Engineer: Which surface of the target does this minibinder cover?

Analyst: The target is a GntR family transcriptional regulator from Actinomycetes. The 79-residue starting binder lies along its first helix and across nearby, largely hydrophobic patches. All structures and binding outcomes here are computed rather than measured.

Engineer: The target sequence is: MKEQQLLVAEIVPFLLSRGYGPNERAPSERELAERFGVSRPQVREALSVLEALRLIERRPKSGIYMTTESASIEALRLFAEIGVPLSGDLVGEIVEVRRIQEVEAIRLASRRHTEENLETLRGCLAEWTDALTDPARIAELDRAFHCGIVRAAQNSVLLSLVDLFFLMTKRRRVFYFSDPARCRQSLAEHQQILDALVDRDEEAAVRRLDKHLSSATKYWEYLLNGSPSTPDGSRPS

The starting binder is: GRRRGSSDDEAEEEEVEEKLKELTLLQLNVMESGKIPTSEQLRRIFELMGFIFERNPKLIPAVLRMFVNSVGPVLFNAQ

A model of the two together, with the target as the first chain:
Amino acid sequence: MKEQQLLVAEIVPFLLSRGYGPNERAPSERELAERFGVSRPQVREALSVLEALRLIERRPKSGIYMTTESASIEALRLFAEIGVPLSGDLVGEIVEVRRIQEVEAIRLASRRHTEENLETLRGCLAEWTDALTDPARIAELDRAFHCGIVRAAQNSVLLSLVDLFFLMTKRRRVFYFSDPARCRQSLAEHQQILDALVDRDEEAAVRRLDKHLSSATKYWEYLLNGSPSTPDGSRPS
Amino acid sequence: GRRRGSSDDEAEEEEVEEKLKELTLLQLNVMESGKIPTSEQLRRIFELMGFIFERNPKLIPAVLRMFVNSVGPVLFNAQ
């Protein structure tokens, strides 16, 4: 581990835990050097790394401030627009993590959902039937449905993590829904999941979601292997 | 900033700070090496993020920003 990395790893939790506001000055280079027992040039290098991570910004003649913009939303939107492709091996592992997260989210959602949450999900399915010939629209409705379930879990950490994965897979979902059979199958599967949520039937909700995600995985595996299989296969959303 | 007065609150804050330190080191290692993180590294990164977010949701934007600017370019440019 490089000495610079260790210093950055000490400074990050210190700055983030303090809760500096948008116009509140963070400690100076001198103050940080004194606090961590290092030279000012070492702090300067570490702060350059923090600036590259977009955790801080320098304001000329005023000092160092915490970045306050919603960088997570902007960065995720940028990655989605660039369409950065992921390796096949990593995609499989990311999909596995997403599945774990969504299955646990729907357990919570089965107990915690509100009528507003259900209205959002119903809206996604109602609009789905009108958009069957528009794969880009269906891909967005699919995202909204899955994120709506995670929002119904009432845990904003889960929602943020699931949103990240959906932005990373946007182009794959549009491709997936270019097949009308996939659109119709996913609609039917989403309706079954919603029915279980309405009934607050946790076991059915988990089972139906897990089956839905497995169908997506099987279809994606079929596409990667290049062999035609059953039309009811699905890929991760 | 506001200071917590109980030892239980102080211990929880220290645990979050310890997890932030580990997360930062993992992400910096990925950024500096330029190598695609292993499945074990990525799983640990998400475990740490989940731990931190559950205990201090105010950290979500900064931690996601750190991930996107450290690990993101390696993951998204390595196809």

What happens with L28→Y in binder helix 1 and G50→W in helix 2?

Analyst: This mutant is predicted to bind more weakly than the start. L28 rested against target Q5 and V8, while G50 had no stable partner. With both aromatics present, the binder cannot be placed reliably. Crowding is plausible, but either swap could be responsible.

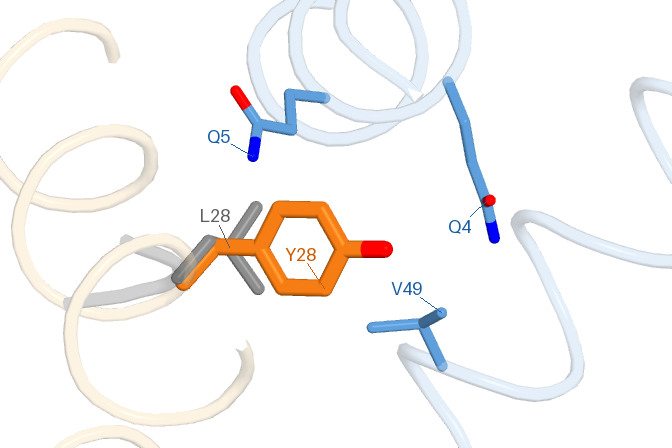
L28→Y near target Q4, Q5 and V49, with the old side chain gray, the new one orange and target residues blue. Throughout, dashed lines are the polar contacts of just the one model drawn; the discussion ignores those that don't recur across predictions.

Engineer: What about A11→E in helix 1 with N69→H in helix 3?

Analyst: Predicted binding is about the same. Position 11 makes no lasting contact either way, and although the binder shifts, histidine meets target L53 and R54 as asparagine did.

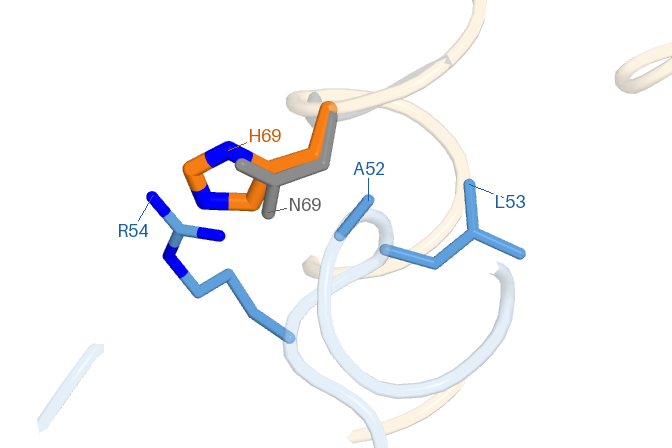
N69→H beside target A52, L53 and R54.

Engineer: And F76→Y, near the end of helix 3?

Analyst: It leaves predicted binding essentially unchanged. Phenylalanine touched the target's hydrophobic F79, V84 and M168. The more polar tyrosine lies against E81 in a shifted pose, perhaps an even trade.

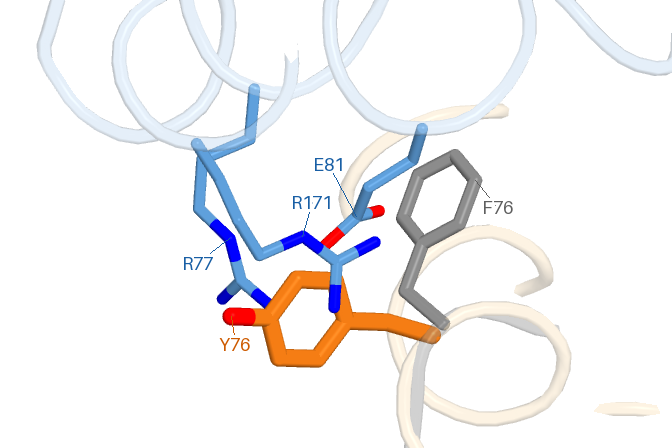
F76→Y with target R77, E81 and R171.

Engineer: Suppose F76→Y comes with F53→L in helix 2?

Analyst: The mutant is predicted to bind about as tightly as the start. The smaller leucine gives up F53's contacts with target V157 and L161, and Y76 only grazes target I82. The contacts don't explain why these losses cost so little.

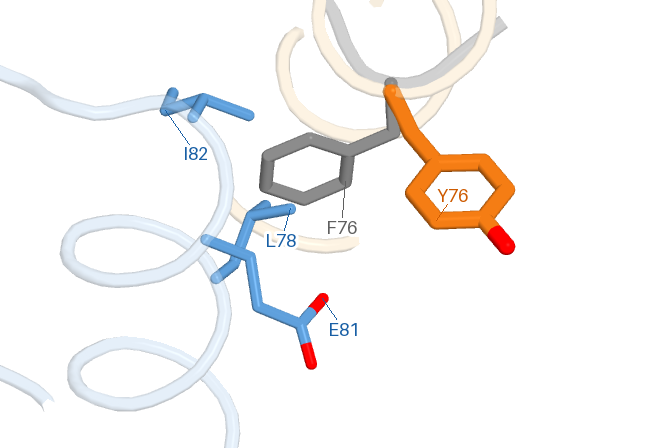
F76→Y with target L78, E81 and I82.

Engineer: How does P61→Y in helix 3 fare?

Analyst: Predicted binding holds level. Tyrosine reaches target E69, where proline had no regular partner. Elsewhere, binder K21 trades target A9 for P13, M31 leaves target L53, and R65 loses its hydrogen bond to the target's R54 backbone. Gains and losses may cancel.

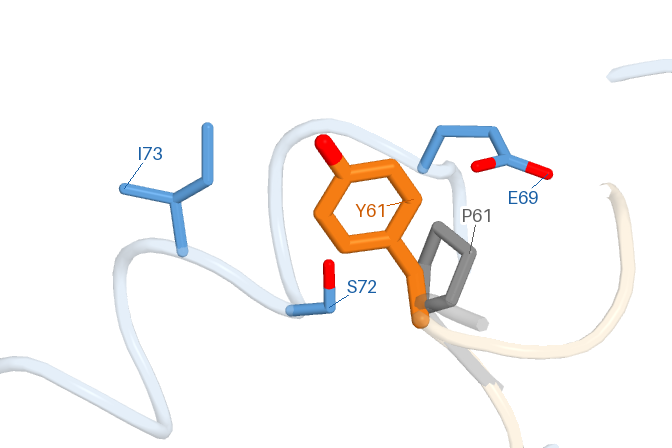
P61→Y near target E69, S72 and I73.

Engineer: What does E17→L in helix 1 do?

Analyst: It is predicted to bind more tightly and becomes the current lead. Glutamate lay against target P13 and S17, hydrogen bonding to the serine. Leucine loses that bond but keeps both neighbours, and the binder resettles so that its M66 meets target V12. A nonpolar side chain probably suits the proline ring better than a charge does.

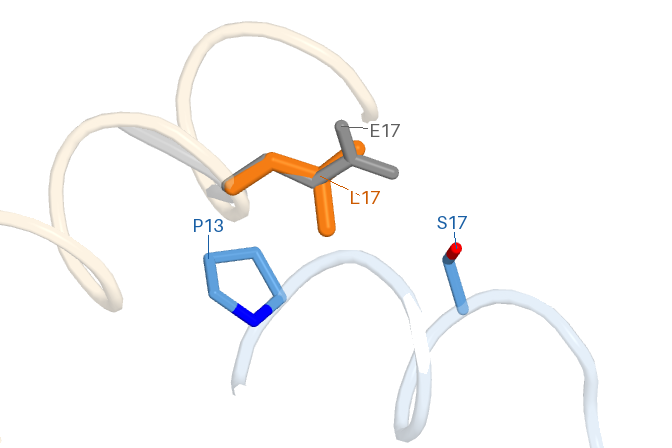
E17→L beside target P13 and S17.

Engineer: With L17 in place, what comes of N69→H?

Analyst: There is no appreciable change in predicted binding, so N69 stays. In the current lead, asparagine touches only target L53. Histidine adds R54 as the pose moves, without evident benefit.

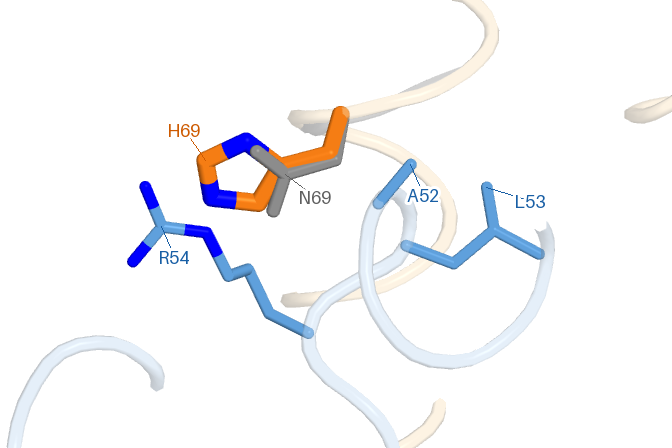
N69→H with target A52, L53 and R54.

Engineer: How about L28→D in helix 1 and N77→D in helix 3?

Analyst: This mutant is predicted to bind far more weakly, and no dependable pose emerges. N77 had no consistent contact, whereas L28 covered target Q5 and V8. Putting a charge against that valine is a likely cost, though the swaps aren't separated.

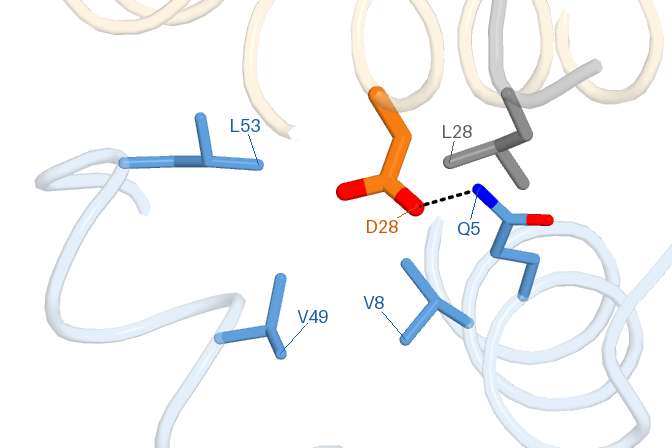
L28→D among target Q5, V8, V49 and L53.

Engineer: And L17→E together with G50→Q?

Analyst: The pair is predicted to bind more weakly than the current lead. In a shifted pose, glutamate keeps target P13 but loses S17, while Q50 merely brushes target P85 and L86. That fits the earlier preference for leucine at 17, although glutamine may contribute.

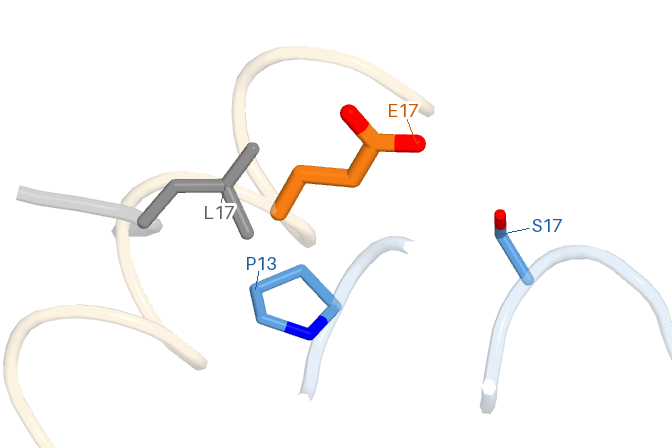
L17→E beside target P13 and S17.

Engineer: What about L17→K, with F67→V in helix 3?

Analyst: Again, the mutant is predicted to bind more weakly. Lysine also retains target P13 without S17, and neither residue at 67 holds a contact here. The binder moves, bringing R65 against target E69 and V68 against target E74, which apparently doesn't compensate. Either charge seems less suitable than leucine at 17, but V67 could share the blame.

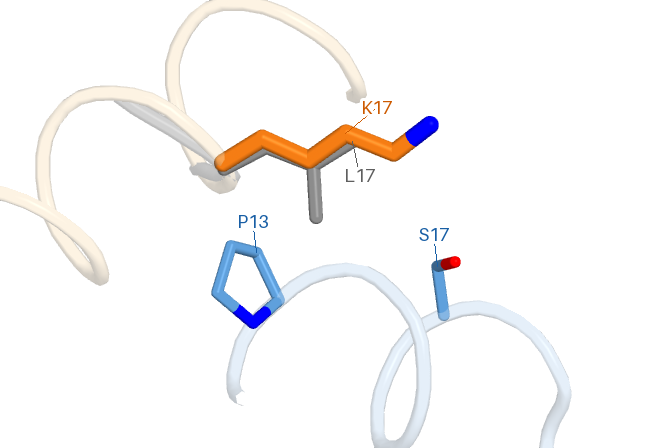
L17→K beside target P13 and S17.

Engineer: What follows from L59→Y and A62→H, both in helix 3?

Analyst: This mutant is predicted to bind more tightly, so both swaps join L17 in the current lead. Both positions still touch target L16, and histidine also reaches L55 as the pose adjusts. Larger rings may cover these leucines more fully, though neither swap can be credited alone.

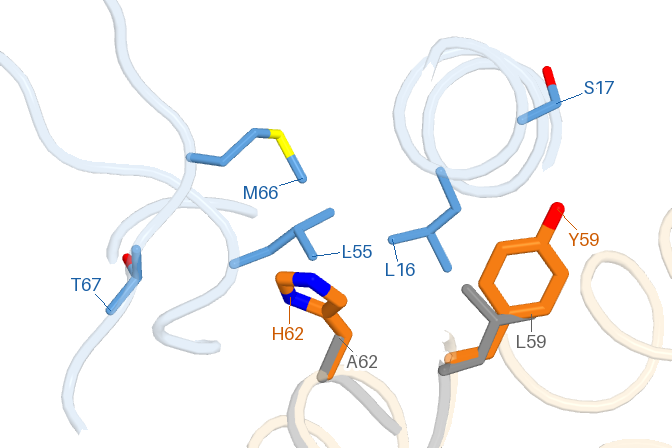
A62→H and L59→Y with target L16, S17, L55, M66 and T67.

Engineer: And L64→V with L75→Y, further along that helix?

Analyst: The result is predicted to bind far more tightly, and both swaps carry forward. L75 had no settled partner in the preceding lead, but tyrosine lies against target L78, E81 and I82. Its ring plausibly covers the hydrophobic pair while its hydroxyl tolerates the polar edge. Position 64 moves from target L76 and F79 to A71. In the new pose, binder L42 gains target I82, H62 gains target M66, and R65 adds a hydrogen bond to target T67.

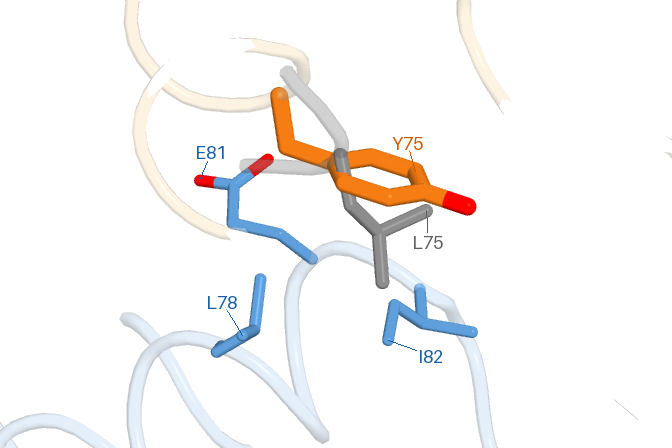
L75→Y with target L78, E81 and I82.

Engineer: What happens with L20→A in helix 1 and Y75→G?

Analyst: That mutant is predicted to bind far more weakly, and its placement becomes uncertain. Alanine shortens the side chain that covered target P13 and L16. Glycine removes the ring from target L78, E81 and I82 and may loosen the helix. Either loss could matter.

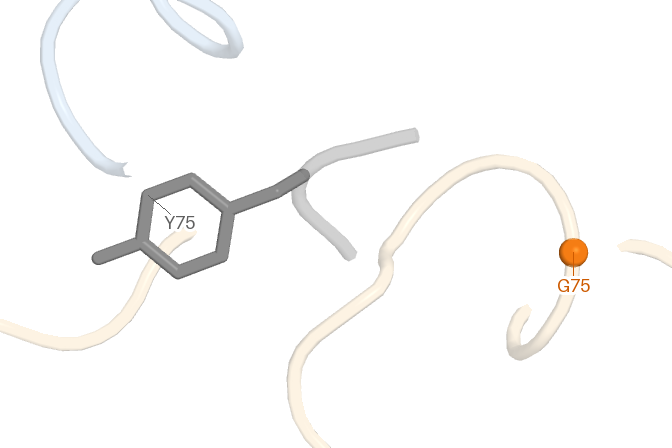
Y75→G, with the old binder overlaid on the new pose.

Engineer: How do H62→V and V68→Y in helix 3 turn out?

Analyst: With these, the design is predicted to bind far more weakly. V62 keeps target L16 and L55 but misses M66. V68 nestled among target A71, E74 and A75, whereas tyrosine touches only E74, suggesting it is too bulky there. Binder M31, L42 and F46 lose contacts too, although M49 and F53 gain some. The two swaps' effects can't be told apart.

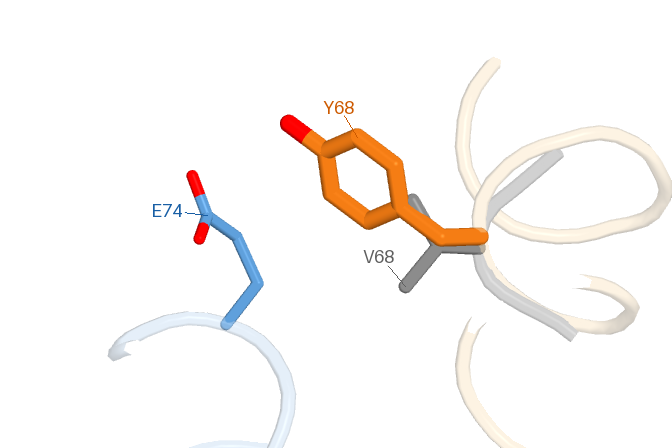
V68→Y beside target E74.

Engineer: And Y75→I alone?

Analyst: It is predicted to bind far more weakly than the current lead. Isoleucine keeps none of tyrosine's contacts, and as the binder shifts, its L42, F46 and H62 lose target I82, F79 and M66, respectively. This single swap shows that Y75 matters in the model. Leucine also lacked a partner just before tyrosine replaced it, so the ring's reach and shape probably count for more than hydrophobicity alone.

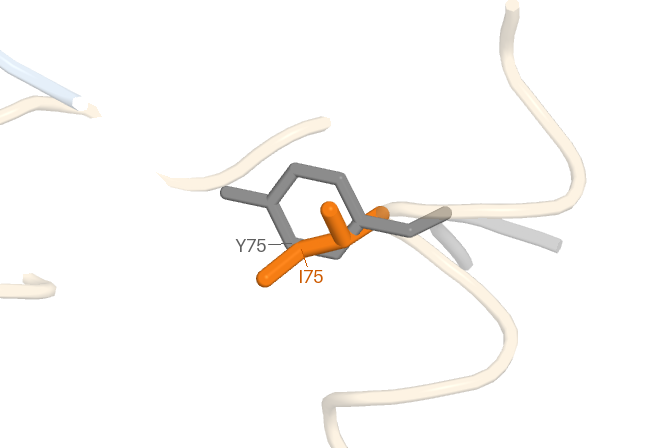
Y75→I, with the old binder overlaid on the new pose.

Engineer: Which design is best overall?

Analyst: The one carrying E17→L, L59→Y, A62→H, L64→V and L75→Y. It is predicted to bind far more tightly than the start, with a confidently modelled interface.

Its sequence is: GRRRGSSDDEAEEEEVLEKLKELTLLQLNVMESGKIPTSEQLRRIFELMGFIFERNPKYIPHVVRMFVNSVGPVYFNAQ

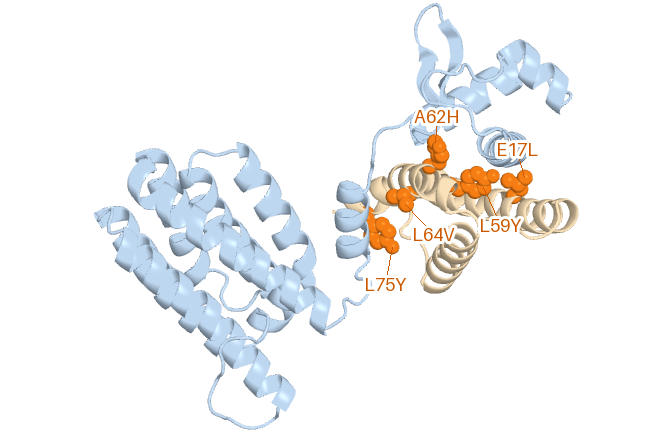
The final complex, with the target pale blue, the binder pale orange and side chains that differ from the start as orange spheres.

Engineer: So what does this target want from a binder?

Analyst: The predictions favor a largely nonpolar face on binder helix 1, where L17, L20, T24, L25 and L28 follow the target from Q5 to S17. At its edge, K21 forms a salt bridge with target E10, and E32 hydrogen bonds to target Q5.

On helix 3, they favor the Y59 and H62 pair over target L16, compact valines at 64 and 68 near target A71, and especially tyrosine at 75 against target L78, E81 and I82. Binder R65 hydrogen bonds to the target's loops and M66 covers target V12, L53 and L55, though neither was varied.

They disfavor a charge at 17 and isoleucine at 75. With less certainty, because those swaps came in pairs, they also argue against aspartate or tyrosine at 28, trimming L20, H62 or Y75, and a bulky ring at 68.